A tryptophan on one helix, with a histidine and an arginine close by, marks the site where this nanobody meets its target, an HTH luxR-type domain-containing protein from Comamonadaceae. The structures and binding effects described here all come from computation rather than experiment.

Target sequence: MNTLSSVTPDVDPVQFLQIAGQGAQLRSHADLWRWLQGDVQRWLPHDILLVGWGDFRAGDLQYDIVSSLPGLRTHLCPASRIAPLVNYFRDCWVAALSQPCQLDISGCGQLLGEAGQGWAPAPGTPGMQTALVHGVGDGRMGGERIFAALSSDLAPAGGASALKLLVPFIDSALRRMPPAPMRQPGAERTQVEQMVVRLGQLSERERQIMVWVAMGKTNPEIGCILHISEFTVKNHMKSIFSKLDVTNRAQAVAKLTRMSAYA

Starting nanobody: QVQLVETGGGLVQPGGSLRLSCTASGFTFEDDFYHWVRQAPGKGLEWLSGIFLDPSDTFYADSVKGRFTISRDNAKNTLYLQMNSLQPDDTAVYFCAKEDVTFTSPGSIYWGQGTQVTVSS

Co-folded model of the target and the binder:
């Protein structure tokens, strides 16, 4: 028995190589989406493909999210949620001696979901049950790229083997994609668009808090205005910082002031 | 240059229907995701509906599910929103939005100018 005969049952090994070869021909993000959500799904059924890279040890992580679930986009998910998840998957993959691993993630709660995630909320938050994890390393260059296929169902038979075979082709296809289209002059329009996305991520209470923050109110004053404790305000501020991808109050105000001045 | 132009807004009585159109130019229409979003007077933005690359991949907010239908005609570069059973609280400016399909960097959202829908007796 060879390794190709152990891959999932719907496509023979020749058809697998044809699907993988299609990855070499992709020219646009839309074609990559159609491939990943189309023919690749036959070999690797999944709801979310999470890709992480960068400096895992220093905490400088980059990631991409590919999902058919609405509202699960790279730019709509907070780094504070994604980075720990990518690190966890990388640690599991390293513990598996750089071999594919399957993880039960049903106990991890809402992995990528939070209330008001993006301005395009997903219809219901399906709990992810399994993750298939594999990576590619470059010992010469020292970089690692981690691929996690997350599913709300049990992992398919042979899924870890399918992921191992597909990862090189998915990685190559992703790395060849052109950069995002260059924005037209009029970056103020783009800032308004970003404000809409960012505000859609904030809960109604968080938006109320940010109005008073922008007006220069202190946390105790906001608590009095909104009839909640100063401690509750501080907790909302931490959530706001996470969702806006900022580290302090001044940065949060600056982001909102710049965005709102465009409207 | 990316342009999105909404049409079809206007005044309608409660229980009435309208069909909004969003005509796109300056890019490959079939390669992106599209959404309808509205902003009622004095309120924040409310996402209503989305459509992905396959025209059958449609999504709706609970507030409009069953009353509104999103569709796209890739041959005409046009996005549609059919709105039925309109109520006064559907009064808003309606925007179409284009979401770039991109995996290697944050994508952009591009907005139309909006079209006013007023539901009043």
């Amino acid at each position: 028995m060879n390794t190709l005969s152990s891959v999932t049952p719907d496509v023979d090994p020749v058809q697998f190589l044809q699907i993988a070869g299609q990855g070499a021909q992709l020219r646009s993000h839309a074609d990559l989406w159609r491939w990943l959500q189309g023919d690749v799904q036959r070999w690797l059924p999944h709801d979310i493909l999470l890709v992480g890279w960068g400096d895992f040890r220093a905490g400088d992580l980059q990631y991409d999210i590919v999902s058919s679930l609405p509202g699960l986009r790279t730019h709509l998910c907070p780094a504070s949620r994604i980075a720990p998840l990518v690190n966890y998957f990388r640690d599991c993959w390293v513990a598996a001696l750089s071999q594919p691993c399957q993880l039960d993630i049903s106990g991890c709660g809402q992995l990528l979901g939070e209330a008001g995630q993006g301005w395009a909320p997903a219809p219901g938050t399906p709990g992810m049950q399994t993750a298939l994890v594999h990576g590619v390393g470059d010992g010469r260059m020292g970089g690692e790229r981690i691929f996690a296929a997350l599913s709300s169902d049990l992992a398919p038979a042979g899924g870890a083997s399918a992921l191992k075979l597909l990862v090189p082709f998915i990685d190559s296809a992703l790395r060849r994609m052109p950069p995002a289209p260059m924005r037209q002059p009029g970056a103020e329009r783009t800032q308004v668009e970003q404000m809409v996305v960012r505000l859609g991520q904030l809960s109604e209470r968080e938006r109320q808090i940010m109005v008073w923050v922008a007006m220069g109110k202190t946390n105790p004053e906001i608590g009095c205005i909104l009839h909640i404790s100063e401690f509750t305000v501080k907790n909302h501020m931490k959530s706001i910082f996470s969702k806006l991808d900022v580290t302090n109050r001044a940065q949060a105000v600056a982001k909102l002031t710049r965005m709102s001045a465009y409207a | 240059q990316v342009q999105l132009v909404e049409t079809g807004g206007g005044l309608v009585q409660p229980g009435g229907s309208l069909r909004l159109s969003c005509t796109a130019s300056g890019f490959t229409f079939e390669d992106d995701f599209y959404h309808w979003v509205r902003q009622a007077p004095g309120k924040g933005l409310e996402w209503l509906s989305g459509i992905f690359l396959d025209p059958s991949d449609t999504f709706y907010a609970d507030s409009v599910k069953g009353r509104f239908t999103i569709s796209r005609d890739n041959a005409k570069n046009t996005l549609y929103l059919q709105m039925n059973s309109l109520q006064p609280d559907d009064t808003a400016v309606y925007f179409c939005a284009k979401e770039d399909v991109t995996f290697t960097s944050p994508g952009s959202i591009y907005w139309g100018q909006g079209t006013q829908v007023t539901v009043s007796s």

Numbering runs sequentially along each chain, not by an antibody scheme. The tryptophan is target W33, and at the start it is surrounded by binder F33 from CDR1, F52 and L53 from CDR2, and F103 from CDR3. Binder D31 and E99 form salt bridges with target R34 and R73, respectively. Each step makes its substitutions in the running best, initially this nanobody.

Step 1 combines F33→M in CDR1 with D100→E in CDR3 and is predicted to weaken binding greatly. Binder F33 lies against target W33 and R73, whereas binder D100 only grazes target P181. The variant has no reliable pose. Methionine may be a poor substitute for a flat ring, but the two substitutions cannot be separated.

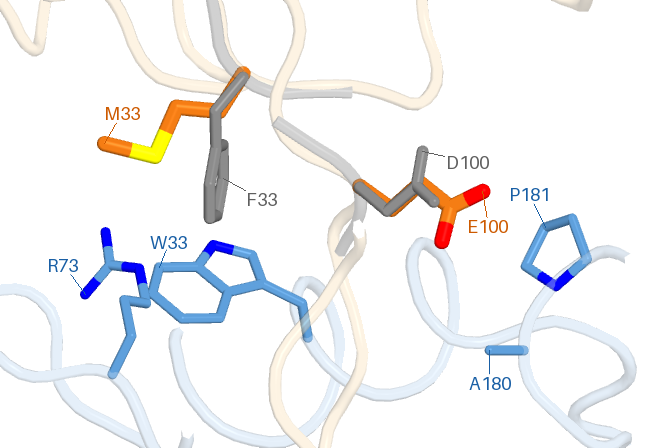
F33→M and D100→E on the earlier pose, with old side chains gray, new ones orange, and target W33, R73, A180 and P181 blue. In every panel, a dashed line is a polar contact in that particular model; a bond that most other predictions lack is treated as absent in the text.

Step 2, F52→D in CDR2 with S108→F in CDR3, is expected to give a much stronger binder. Binder F52 rested against target W33, S68 and P70; in a shifted pose, the aspartate still touches W33 and hydrogen-bonds to W33 and S68. Binder S108 brushed target R183, and F108 finds no steady partner. The new hydrogen bonds are a plausible explanation, though neither substitution is tested alone. Both are carried forward.

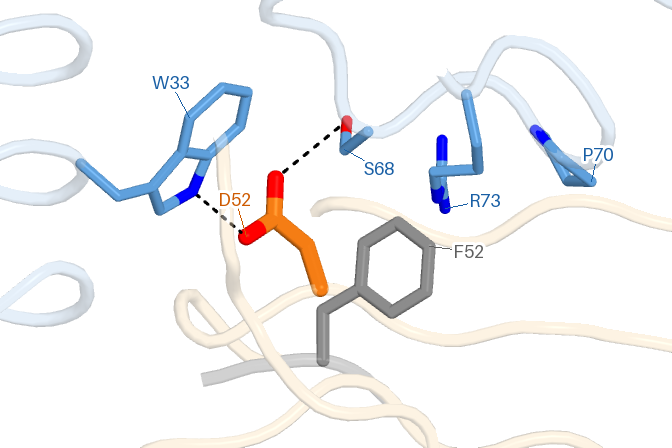
F52→D beside target W33, S68, P70 and R73.

In step 3, F33→T, F59→W and I109→L are predicted to weaken binding sharply. Besides removing the binder's F33 ring, they enlarge CDR2's F59, which covers target S68, L69 and P70, and reshape CDR3's I109, which meets target W119. The variant cannot be placed with confidence, and any of the three could be responsible.

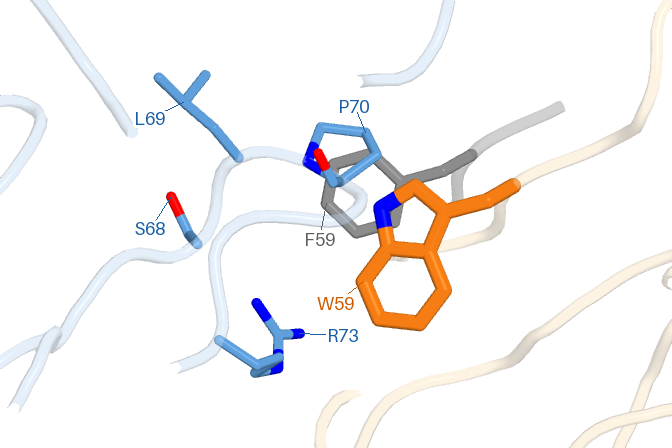
F59→W beside target S68, L69, P70 and R73.

With F103→P, step 4 is expected to yield a far weaker binder. Binder F103 nestles among target H29, L32, W33, V66 and L174, and its backbone hydrogen-bonds to H29. Proline is smaller, constrains the backbone and lacks an amide hydrogen, which may explain why no dependable pose emerges.

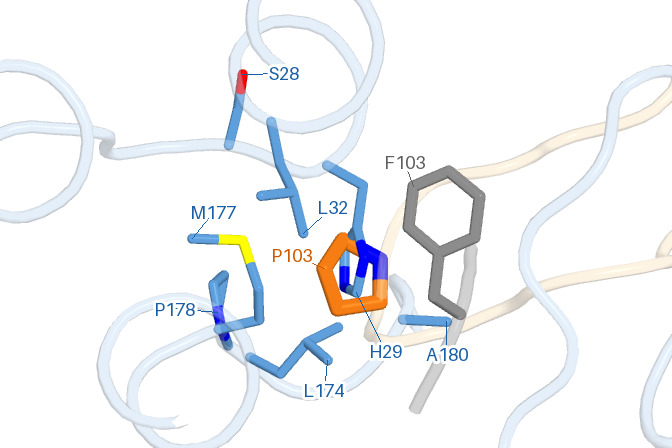
F103→P on the earlier pose, near target H29, L32 and L174.

Step 5 pairs F103→R with P106→I and is predicted to weaken binding severely. Arginine brings a charge to the largely nonpolar surroundings of binder F103. Further along CDR3, P106 only skims target H75 and A180, but may help shape the loop. Either change could underlie the now uncertain pose.

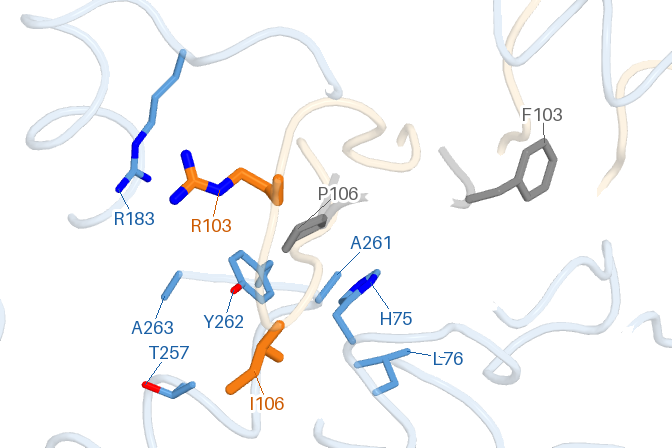
F103→R and P106→I on the earlier pose, near target H75, L76 and R183.

E99→D, in step 6, is expected to make a much weaker binder. Binder E99 both lies against target R73 and forms a salt bridge with it. Aspartate keeps the charge but is one carbon shorter, and the variant finds no convincing placement, suggesting that reach matters here.

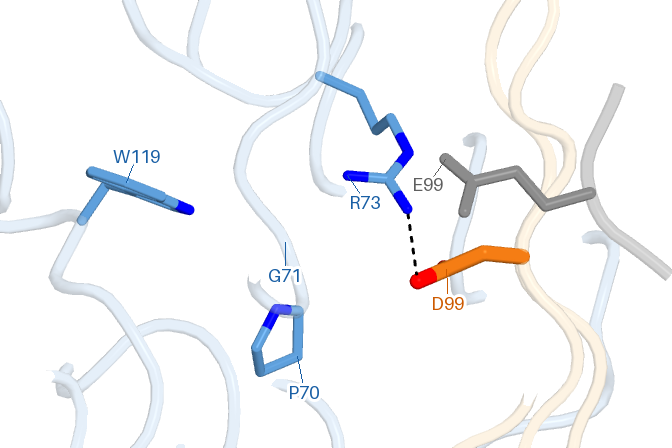
E99→D near target P70, G71, R73 and W119.

Step 7 makes V101→F in CDR3 and is predicted to weaken binding markedly. The valine touches target H29 and W33; the phenylalanine touches these and A30, but with the nanobody in a different pose. The ring may be too bulky for the earlier arrangement, so an added contact need not be a gain.

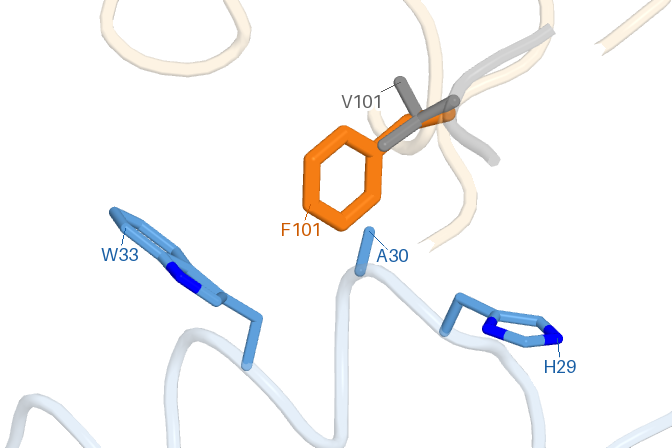
V101→F with the old binder laid onto the new pose, beside target H29, A30 and W33.

Step 8 brings H35→M and T102→N, and the result is expected to be a far weaker binder. In the running best, CDR1's H35 meets target W119 and CDR3's T102 meets target A180. With both altered and no trustworthy pose, the cause remains open.

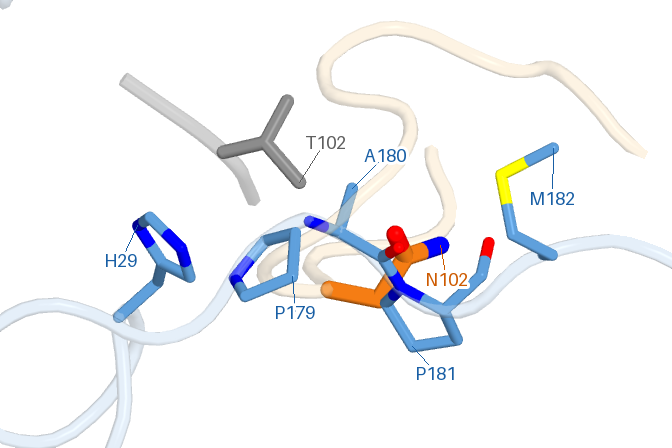
T102→N on the earlier pose, near target H29, A180 and P181.

In step 9, E30→D and I109→N are predicted to weaken binding greatly. Binder E30, in CDR1, hydrogen-bonds to target R34 through backbone, which aspartate could in principle preserve. Asparagine replaces a nonpolar side chain against target W119 with a polar one. That is a possible cause, but it is not isolated and the pose is unresolved.

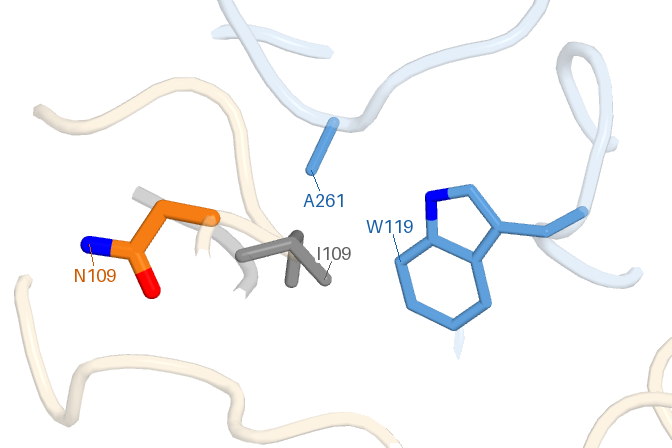
I109→N on the earlier pose, near target W119 and A261.

Step 10 tests F33→S alone, which is expected to give a much weaker binder. Serine is too small to cover target W33 and R73 as the ring does, and no reliable pose remains. Together with the methionine and threonine variants, this suggests that the position needs a broad aromatic face.

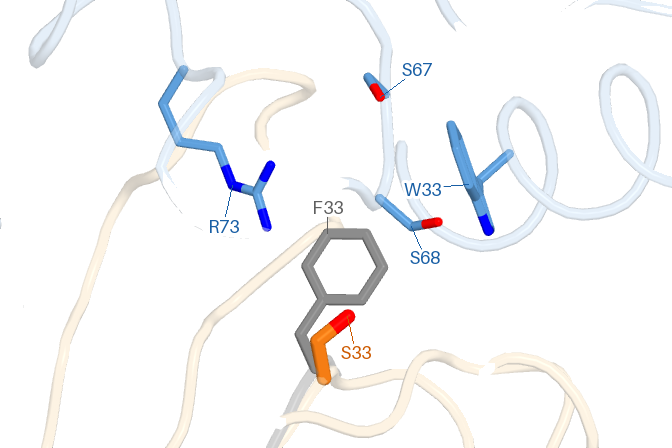
F33→S on the earlier pose, near target W33, S67, S68 and R73.

H35→E, in step 11, is predicted to weaken binding sharply. The histidine ring leans on target W119, whereas the variant has no settled placement. A carboxylate probably makes a poor neighbor for the largely nonpolar indole.

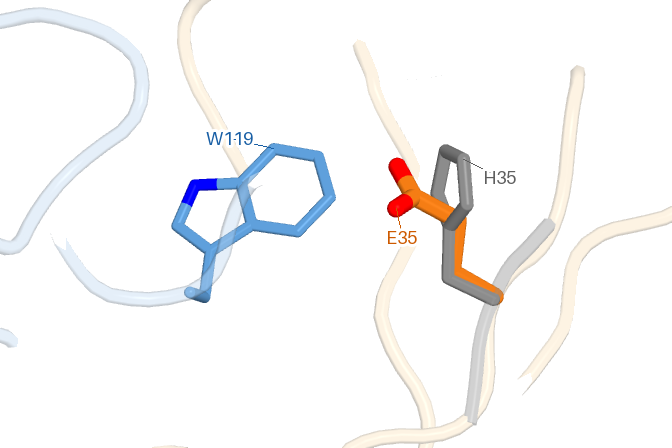
H35→E on the earlier pose, beside target W119.

Step 12 makes T104→N in CDR3 and is predicted to strengthen binding. The threonine rested against target L174. As the pose shifts, the asparagine makes a backbone hydrogen bond with target D64 and another hydrogen bond to the backbone of L174. Its longer polar side chain may reach a partner that threonine misses. N104 joins the running best.

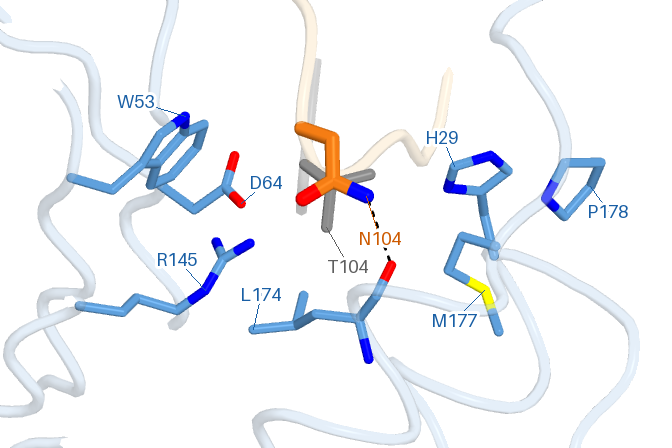
T104→N among target H29, D64, L174 and M177.

With E99→A, step 13 is expected to produce a far weaker binder. Binder E99 now lies against target R73 and H75, with a salt bridge to the first and a hydrogen bond to the second. Alanine can make neither, and the pose becomes uncertain. Read alongside step 6, this points to a need for both charge and length.

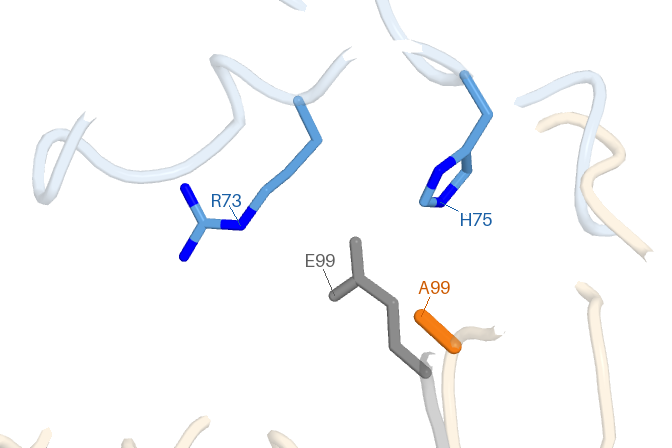
E99→A on the earlier pose, beside target R73 and H75.

Step 14, I109→T with Y110→N in CDR3, is predicted to weaken binding severely. Binder I109 touched target H75 and W119, while threonine only grazes target R183; binder position 110 has no steady partner before or after. The shifted pose adds contacts at binder V101 and T102, but separates framework V37 and W47 from target W119, and binder E99 from target H75. These losses may outweigh the gains.

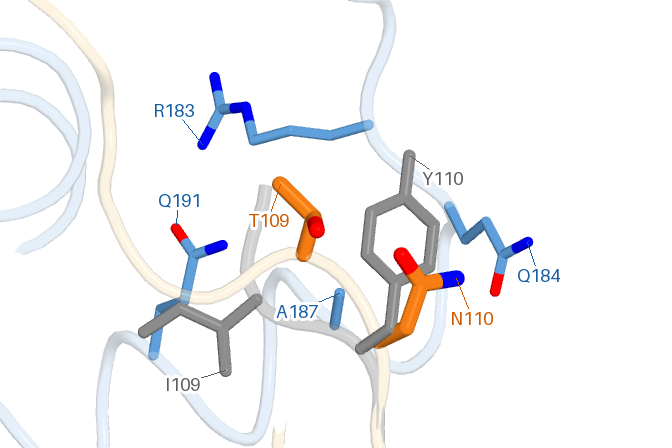
I109→T and Y110→N with the old binder laid onto the new pose, near target R183, Q184 and A187.

In step 15, D31→L and N104→F are expected to make a much weaker binder. Leucine cannot keep the salt bridge from binder D31 to target R34, and phenylalanine's side chain cannot hydrogen-bond to target L174. The variant lacks a credible pose, and either loss might account for it.

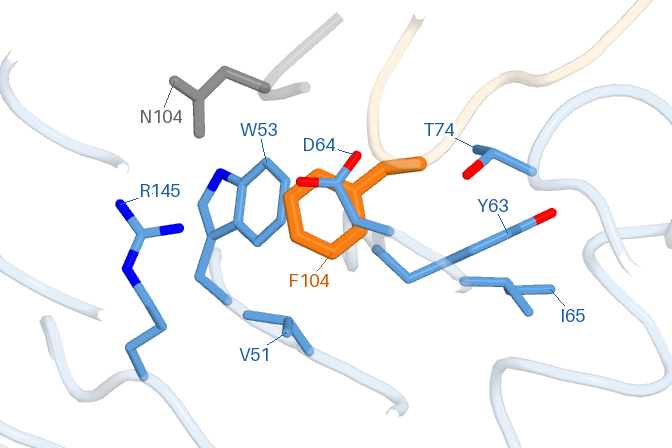
N104→F on the earlier pose, near target W53, D64 and T74.

Step 16 combines D32→Y, D57→N and N104→T and is predicted to strengthen binding. The restored threonine trades asparagine's hydrogen bonds for packing against target H29 and D64. Binder positions 32 in CDR1 and 57 in CDR2 each lose a negative charge, with no steady contact before or after. In the shifted pose, binder F33 and D52 settle against target S68, and D52 gains a hydrogen bond to target W33 while losing a salt bridge to target R73. Binder V37 and W47 leave target W119. The contacts offer no clear explanation, and all three substitutions are carried forward.

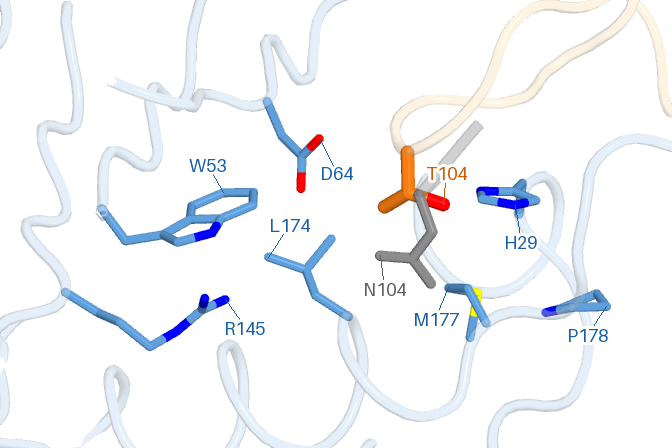
N104→T among target H29, D64, L174 and M177.

Step 17 combines F33→T, F103→V and I109→V and is predicted to weaken binding greatly. The pose shifts, and binder T33 keeps none of the ring's contacts with target W33, S68 and R73. Binder V103 retains the backbone hydrogen bond to target H29, loses that to T74, and touches L32 and L174 instead of H29, W33 and V66. Binder V109 picks up target W119, apparently too little to offset the missing rings.

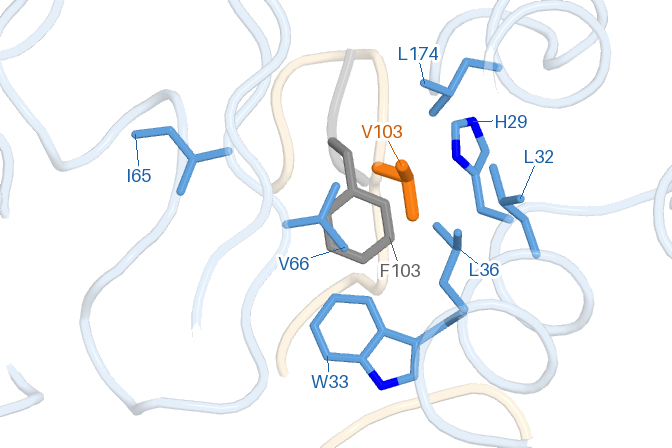
F103→V among target H29, L32, W33, V66 and L174.

The overall best is the design from step 16. It carries D32→Y, F52→D, D57→N and S108→F, and is expected to be a much stronger binder than the start.

Final nanobody: QVQLVETGGGLVQPGGSLRLSCTASGFTFEDYFYHWVRQAPGKGLEWLSGIDLDPSNTFYADSVKGRFTISRDNAKNTLYLQMNSLQPDDTAVYFCAKEDVTFTSPGFIYWGQGTQVTVSS

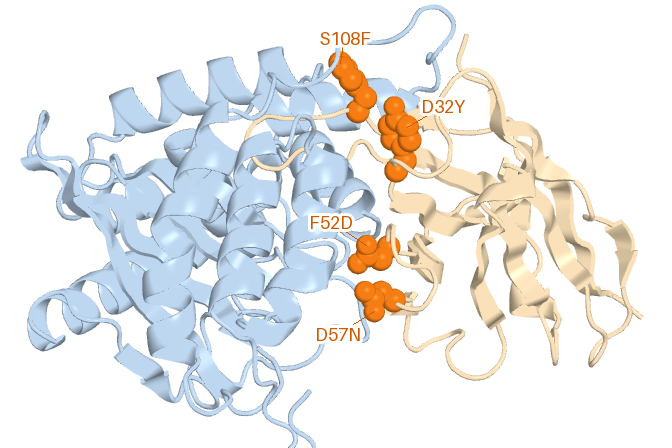
The final complex, with the target pale blue, the binder pale orange and side chains that differ from the start as orange spheres.

The predictions favor a binder that surrounds target W33 with aromatic rings at positions 33 and 103, supported by L53. They favor aspartate at binder position 52, hydrogen-bonding to target W33 and S68, although it arrives together with binder F108, which ends up against target R183. Target R73 is best served by a full-length glutamate at 99, while target R34 keeps its partner, binder D31. Near target H29, the binder does well with a compact valine at 101 and a small polar residue, threonine or asparagine, at 104. The changes to avoid, as modelled, are removing either central ring, shortening or neutralizing E99, adding bulk at 101 and placing an acid at 35.